# Fitting an antibody to a charged and hydrophobic site on HypA

This site on the archaeal hydrogenase maturation factor HypA posed a mixed chemical problem. Its helices and loops placed leucines and a tryptophan among lysines, glutamates and an arginine, so a binder had to cover nonpolar surface while accommodating the neighboring charges.

Target sequence: MVHEWALAESIVKTVLDIAKERKIKSVLSVEIAIGQLQQIELDILKDALNELKRGTLLEKAKFIFVEEEAEFQCRNCNNIWKFSDVKKDLKADEAEAIHFIPELAHVFIKCPRCGSPDFIVLKGRGIRISAIRGVTNGSPSFDNS

Starting antibody Fv: VH: QVQLQESGPGLVKPSETLSLTCTVSGFSLDFYSLHWVRQAPGKGLEWLGVIDYNGRTDYNTPFTSRLTISVDTSKNQFSLKLSSVTAADTAVYYCARLDLLTFDHWGQGTLVTVSS VL: EIVLTQSPDFQSVTPKEKVTITCRASQSVSYNLHWYQQKPDQSPKLLIKHAAMLESGIPSRFSGSGSGTDFTLTINSLEAEDAATYYCQQSSSYPYTFGQGTKLEIK

Here is the predicted structure of the unmutated complex.
Amino acid sequence: MVHEWALAESIVKTVLDIAKERKIKSVLSVEIAIGQLQQIELDILKDALNELKRGTLLEKAKFIFVEEEAEFQCRNCNNIWKFSDVKKDLKADEAEAIHFIPELAHVFIKCPRCGSPDFIVLKGRGIRISAIRGVTNGSPSFDNS
Amino acid sequence: QVQLQESGPGLVKPSETLSLTCTVSGFSLDFYSLHWVRQAPGKGLEWLGVIDYNGRTDYNTPFTSRLTISVDTSKNQFSLKLSSVTAADTAVYYCARLDLLTFDHWGQGTLVTVSS
Amino acid sequence: EIVLTQSPDFQSVTPKEKVTITCRASQSVSYNLHWYQQKPDQSPKLLIKHAAMLESGIPSRFSGSGSGTDFTLTINSLEAEDAATYYCQQSSSYPYTFGQGTKLEIK
């Protein structure tokens, strides 16, 4: 609750700062990448963003949410794989458990090459602004964060 | 630093127009709405209206026929005009900046007394 | 119009004690409820935003909670400098409205 509202405030302020720096007159859309393993109440975040944008350059902006797929690297053999590469090898309840409790990835997932349970997460955690689209001097513009 | 300061006559006669100016500095008028709030002596806060960064206004219902809020961006000044005043309009008048739906900066306020 | 009703209107409190002030909205404002402190002859000062978020520079003894129609401002250990009038304010819809205020005095 408070986490999602604090995050929404940070997102809105960051986009406004970028819009000011880039002289964006009107923001059309903001793309937000959410890591596959990031625990977040997305509906609460959406509601907060829609409230906090009121009365700003973002008032008419569309928020677009995209998932960043998790990637892992084995500490034993250095193999790199994606969550989709091993999802078929998980029982349905294990895949569901990881979806709701991402920390369980280290319990159920092993390196598909060597079988080691010792790996790091390269991607799939965190939230970032991946794109901002807006209008400057009457022309649409596109900007990545 | 963000600053707002109200100014105007402290005494206005009944039936005349109350006219106030809010001079601002430390932020861009292109990014914030400016609101007017008043407080009668010993009473609570009353929202009067807003001018947003696009120059659009919205007024509290009792004031829609009497209130005009405007901006002069070349002077960094906002104006409030309230016509046909009565003793009930005696109050401290504040201008305030809205940031993410909150009034984060206020002017110090100016007392306007409506009296014969 | 959304009416905000604060309770109590007035409270005299011993230093170091906990103070609770409530604000009830006539209809849901979601999390769009904010708290301000006003000392005599001063402008209001933002304390709590969006029901529970502490404004930068505000002491951690202040906290807020609630959503929808019922909100609470808490001062965990009252200091002498906290003697003031406290207002809730909603930003869910125009016209923006304030509660009638709660005056705190120190015994």
């Amino acid at each position: 609750m408070v986490h999602e509202w604090a995050l929404a405030e940070s997102i809105v302020k960051t986009v406004l700062d970028i819009a000011k720096e880039r002289k964006i007159k009107s923001v059309l859309s903001v793309e937000i990448a959410i890591g596959q393993l990031q625990q977040i109440e997305l509906d609460i975040l959406k509601d907060a963003l829609n409230e906090l944008k009121r009365g700003t350059l973002l008032e008419k902006a569309k928020f677009i949410f995209v998932e960043e797929e998790a990637e892992f690297q084995c500490r034993n053999c250095n193999n790199i794989w994606k969550f989709s590469d091993v999802k078929k090898d998980l029982k349905a309840d294990e895949a569901e458990a990881i979806h709701f409790i991402p920390e369980l990835a280290h319990v159920f997932i092993k390196c598909p090459r060597c079988g080691s349970p010792d790996f790091i997460v390269l991607k799939g955690r965190g939230i970032r602004i991946s794109a901002i689209r807006g209008v400057t001097n009457g022309s649409p513009s596109f900007d990545n964060s | 630093q963000v600053q707002l300061q109200e100014s105007g006559p402290g005494l206005v006669k009944p039936s005349e127009t109350l006219s106030l100016t809010c001079t601002v500095s430390g932020f861009s008028l292109d990014f914030y709405s400016l609101h007017w709030v008043r407080q009668a002596p010993g009473k609570g806060l009353e929202w009067l209206g807003v001018i947003d960064y696009n120059g659009r206004t919205d007024y509290n219902t009792p004031f829609t026929s009497r209130l005009t809020i405007s901006v002069d961006t070349s002077k960094n000044q906002f104006s409030l005009k309230l016509s046909s005043v009565t003793a009930a309009d005696t109050a401290v008048y504040y201008c305030a900046r809205l940031d993410l739906l909150t009034f984060d900066h206020w002017g110090q306020g100016t007392l306007v007394t409506v009296s014969s | 119009e959304i009416v905000l009703t604060q309770s109590p209107d007035f409270q005299s409190v011993t230093p170091k004690e906990k103070v609770t002030i409530t604000c009830r909205a006539s209809q849901s404002v979601s999390y769009n409820l904010h708290w301000y402190q006003q000392k005599p002859d001063q402008s209001p000062k933002l304390l709590i935003k969006h029901a529970a978020m502490l404004e930068s520079g505000i002491p951690s003894r202040f906290s807020g909670s609630g959503s929808g129609t019922d909100f609470t401002l808490t001062i965990n250990s009252l200091e002498a400098e906290d003697a003031a009038t406290y207002y809730c304010q909603q930003s869910s819809s125009y016209p923006y409205t304030f509660g009638q205020g709660t005056k705190l005095e120190i015994k």

All structures and effects described here came from computation, and none was measured in the lab. Numbering is sequential along each chain and follows no antibody scheme. Antibody residues are labeled heavy or light. Each mutant was built on, and compared with, the working design, meaning the best design up to that point.

## CDR-H3 and the flanking contacts

With heavy D99I and heavy L101V, predicted affinity was far lower. Heavy Asp99 had formed a salt bridge with target Lys13, while heavy Leu101 had rested against target Glu51, Leu52 and Arg54. The replacements removed a charge and shortened a hydrophobic side chain in CDR-H3, but the mutant could not be placed reliably on HypA, leaving the cause unresolved.

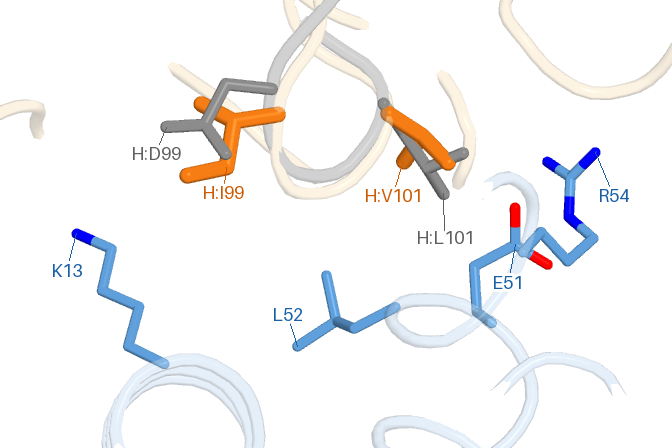
Heavy D99I and L101V are shown by target Lys13, Glu51, Leu52 and Arg54, with old side chains gray, new ones orange and target residues blue. Each close-up shows one of several predicted models, with close polar atoms joined by dashes; the text follows the consensus of the predictions, so the two can differ.

Heavy F31L with light K49N was predicted to bind much more weakly. Heavy Phe31 in CDR-H1 had covered target Lys20 and Leu57, and light Lys49, a framework residue, had paired with target Glu9. No dependable structure emerged. Asparagine cannot supply the positive charge for that pair, a plausible cost, although the two replacements were not separated.

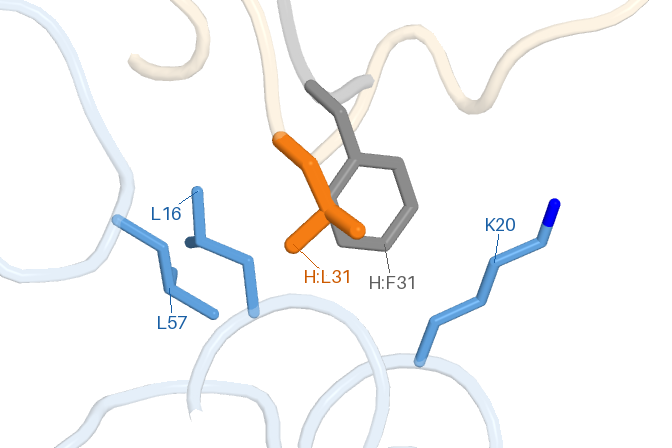
Heavy F31L is shown beside target Leu16, Lys20 and Leu57.

Light Y31R left predicted affinity about the same and was not kept. The arginine lay against target Met1 and Trp5 as the CDR-L1 tyrosine had, perhaps because its long chain and flat end offered similar coverage. Light Ser92 also gained a backbone hydrogen bond to target Arg54.

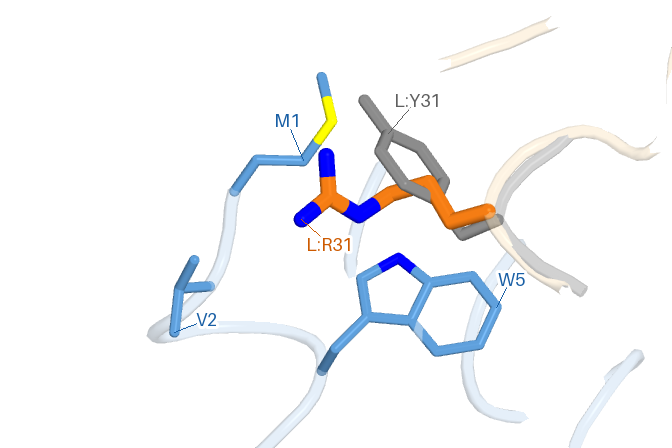
Light Y31R appears with target Met1, Val2 and Trp5.

Combining heavy L100S with light Y31R made predicted binding weaker. Heavy Leu100 had nestled among target Glu9, Val12, Lys13 and Leu52, and the mutant's own contacts were uncertain. Since light Y31R alone had been neutral, the serine was the likelier cause, presumably being too small and polar to fill that space.

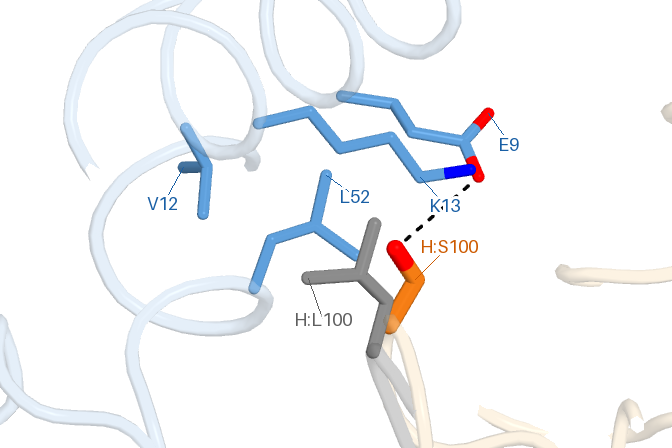
Heavy L100S is drawn among target Glu9, Val12, Lys13 and Leu52.

## CDR-H1, CDR-H2 and the target loop around Thr56

The predicted effect of heavy F27D with heavy Y53F was positive, and this mutant became the working design. Heavy Phe27 had made no lasting contact, whereas the aspartate formed a salt bridge with target Lys20. In CDR-H2, the new phenylalanine stayed against target Thr56 and Leu57 but gave up the tyrosine's contact with Gly55 and its hydrogen bond to the Thr56 backbone. Light Tyr31 also lost touch with target Met1.

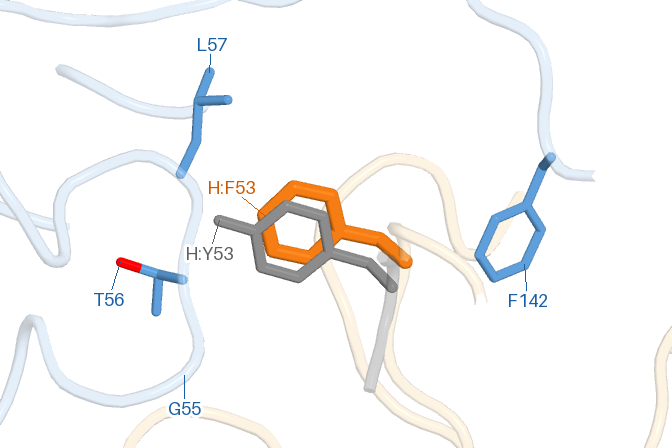
Heavy Y53F is shown near target Gly55, Thr56, Leu57 and Phe142.

Heavy F53W with light K49Y was predicted to destabilize the complex greatly. The replacements put a larger ring where heavy Phe53 had met target Thr56 and Leu57, and again removed the charged partner of target Glu9. The binding geometry was unclear, but both mutants lacking light Lys49 had fared very poorly, suggesting that its salt bridge mattered.

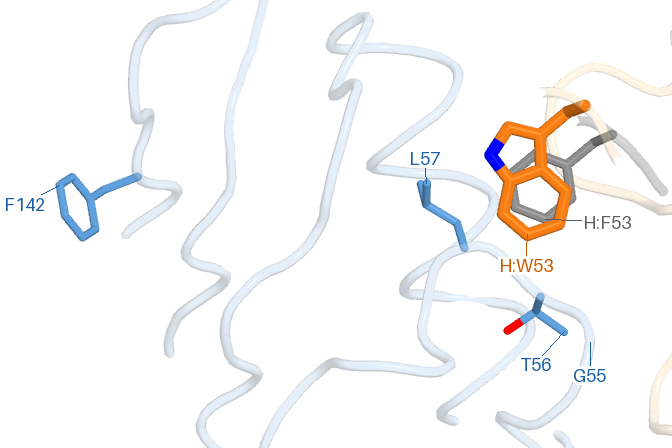
Heavy F53W appears beside target Gly55, Thr56, Leu57 and Phe142.

The lone reversion heavy F53Y gave lower predicted affinity. Tyrosine kept the contacts with target Thr56 and Leu57 and restored the hydrogen bond to the Thr56 backbone. Phenylalanine was therefore preferred in its own right, possibly because that bond did not repay the cost of stripping water from the hydroxyl.

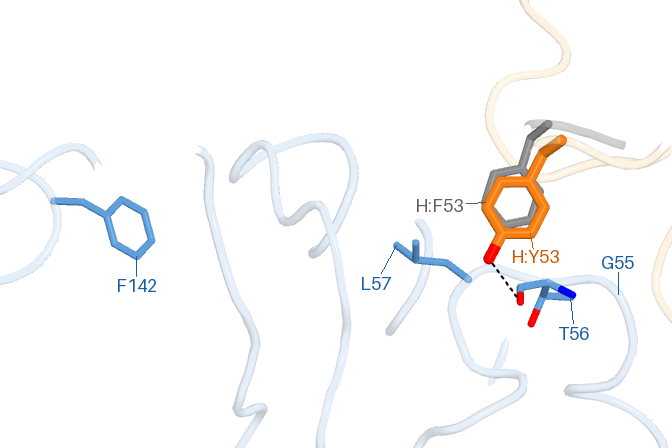
Heavy F53Y is drawn with target Gly55, Thr56, Leu57 and Phe142.

## The edges at target Glu51, Lys20 and the N-terminus

Light S30R was predicted to bind more tightly and was carried forward. The CDR-L1 serine had no consistent partner, while the longer, positive arginine reached target Glu51 to form a salt bridge, the likely source of the gain. Light Tyr31 also regained its contact with target Met1.

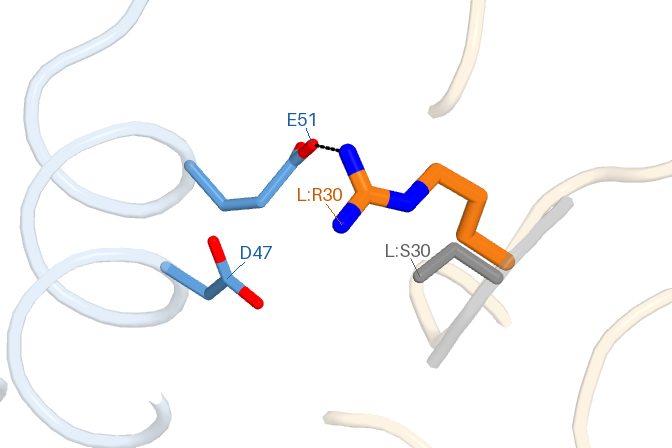
Light S30R is shown with target Asp47 and Glu51.

For heavy F31V with heavy F53Y, the predicted effect was negative. Heavy Phe31 had spanned target Ala19, Lys20 and Leu57, but valine reached only Leu57. The tyrosine again touched target Gly55 and hydrogen-bonded to the Thr56 backbone. Because that tyrosine had already been unfavorable alone, the valine's share of the loss was uncertain.

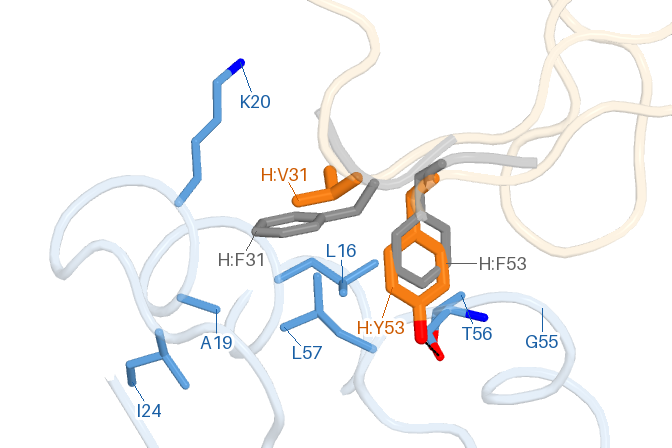
Heavy F31V and F53Y appear near target Ala19, Lys20, Gly55, Thr56 and Leu57.

Heavy D99R with light Y31N made predicted binding far weaker. The arginine lay against target Lys13, turning a salt bridge into a close approach of positive charges. The asparagine kept target Trp5 but lost Met1. Elsewhere, light His50 traded contact with target Leu52 for a hydrogen bond to Glu9, while heavy Tyr32 and Leu101 picked up target Leu16 and Leu52, respectively. Repulsion and reduced coverage could both have contributed.

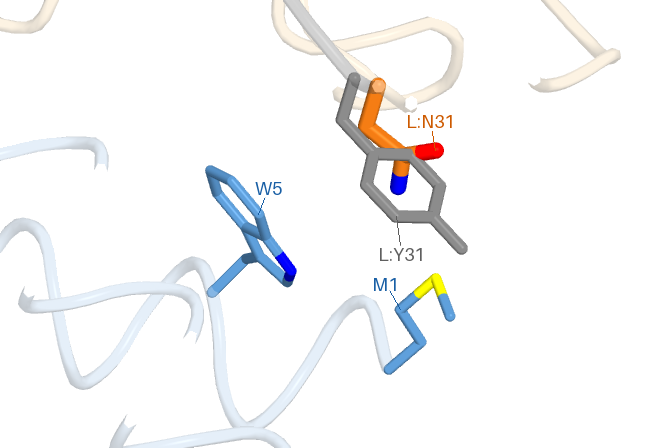
Light Y31N is drawn beside target Met1 and Trp5.

Heavy F31I with light A52F was predicted to stabilize the complex, and both replacements entered the working design. Light Ala52 in CDR-L2 had only grazed target Val2, whereas phenylalanine covered Met1, Val2 and Trp5. Heavy Ile31 kept target Lys20 and Leu57 but lost Ala19. Heavy Ser28 gained a hydrogen bond to target Lys20, and light Met53 reached target Val2. Better burial of the hydrophobic N-terminus was a reasonable explanation, though neither replacement was tested alone.

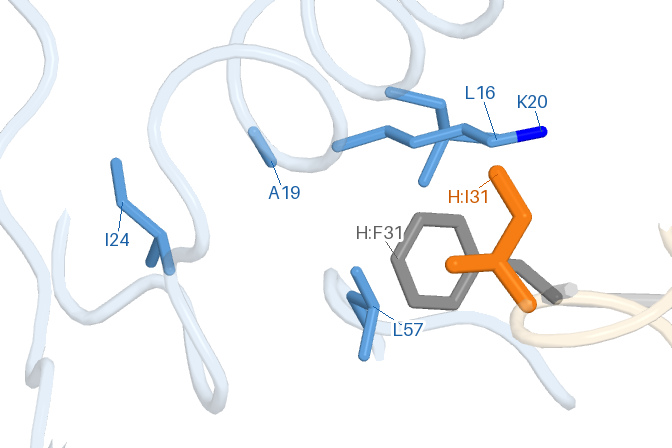
Heavy F31I is shown among target Leu16, Ala19, Lys20, Ile24 and Leu57.

## The center around target Lys13 and Arg54

With heavy L101W and light Y31L, predicted affinity was much lower. Heavy Leu101 had leaned on target Arg54, and light Tyr31 on target Met1 and Trp5. Tryptophan may have crowded the center, or leucine may have covered the N-terminus poorly, but there was no trustworthy model to decide.

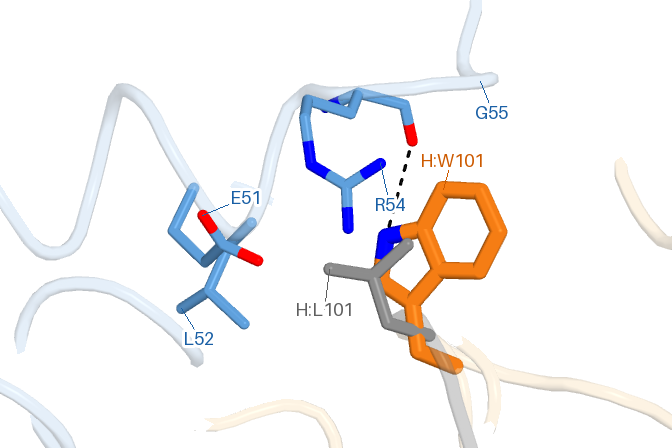
Heavy L101W appears with target Glu51, Leu52, Arg54 and Gly55.

Heavy D99S with light S92R left predicted binding essentially unchanged, so neither was kept. The serine lost the salt bridge to target Lys13. The CDR-L3 arginine gained one to target Glu51 and retained the backbone hydrogen bond to target Arg54, but sat near that residue's positive charge. Gains and losses may have cancelled, and heavy Asp99 was dispensable at least in this combination.

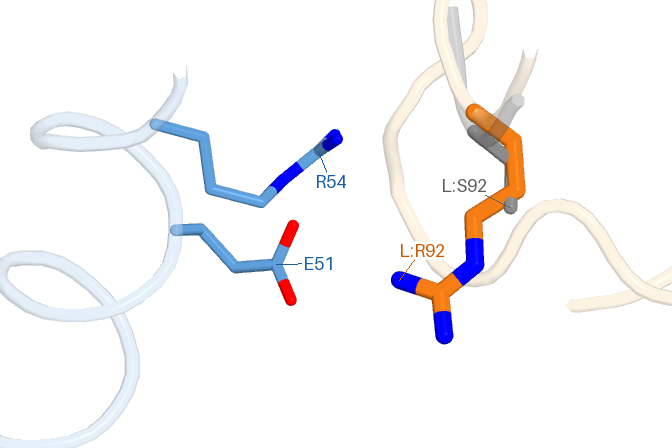
Light S92R is drawn with target Glu51 and Arg54.

Heavy L100Y with heavy L101Y had a strongly negative predicted effect. Heavy Leu100 had fitted against target Glu9, Val12 and Lys13, and heavy Leu101 against target Arg54. The mutant yielded no convincing bound arrangement, so excess bulk from the two rings remained only an inference.

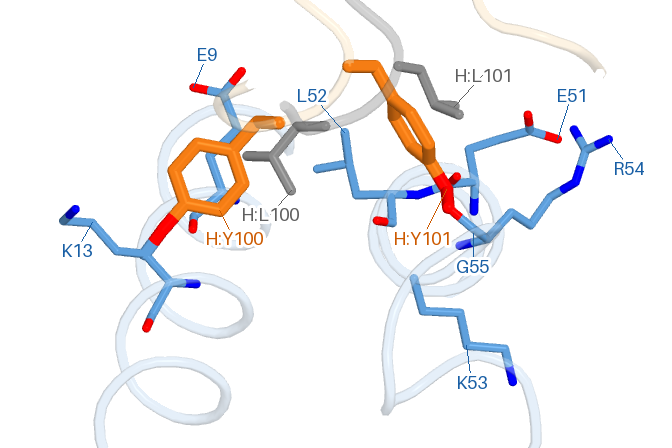
Heavy L100Y and L101Y are shown near target Glu9, Lys13, Glu51, Leu52 and Arg54.

## The whole interface

The best design carried heavy F27D, F31I and Y53F with light S30R and A52F. Its predicted binding was far stronger than that of the starting Fv, although its interface was modeled with only moderate confidence.

Final sequence: VH: QVQLQESGPGLVKPSETLSLTCTVSGDSLDIYSLHWVRQAPGKGLEWLGVIDFNGRTDYNTPFTSRLTISVDTSKNQFSLKLSSVTAADTAVYYCARLDLLTFDHWGQGTLVTVSS VL: EIVLTQSPDFQSVTPKEKVTITCRASQSVRYNLHWYQQKPDQSPKLLIKHAFMLESGIPSRFSGSGSGTDFTLTINSLEAEDAATYYCQQSSSYPYTFGQGTKLEIK

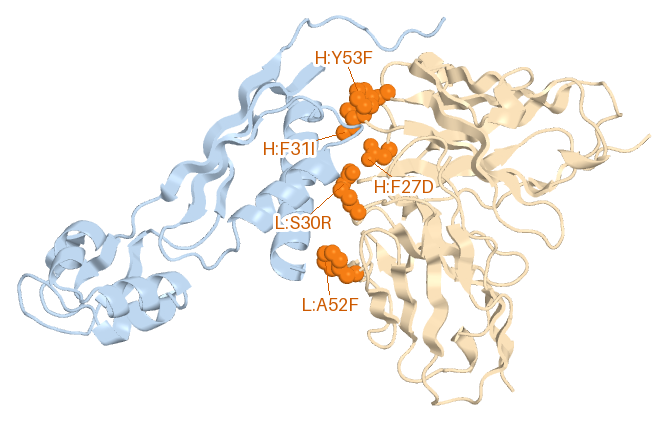
The final complex is shown with HypA pale blue, the antibody pale orange and side chains that differ from the start as orange spheres.

The predictions favored leucines at heavy 100 and 101, surrounded by complementary charges. Heavy Asp27 and Asp30 paired with target Lys20, heavy Asp99 with target Lys13, light Lys49 with target Glu9, and light Arg30 with target Glu51. Light Asn32 and backbone bonds involving light Ser91 and Ser92 held target Arg54.

At the edges, they favored nonpolar coverage, with heavy Ile31 and Phe53 over target Leu57, and light Tyr31, His50, Phe52 and Met53 around target Trp5. They argued against tyrosine at heavy 53 and, with less certainty because those replacements came in pairs, against a positive charge at heavy 99, removing light Lys49, or shrinking or enlarging the central leucines.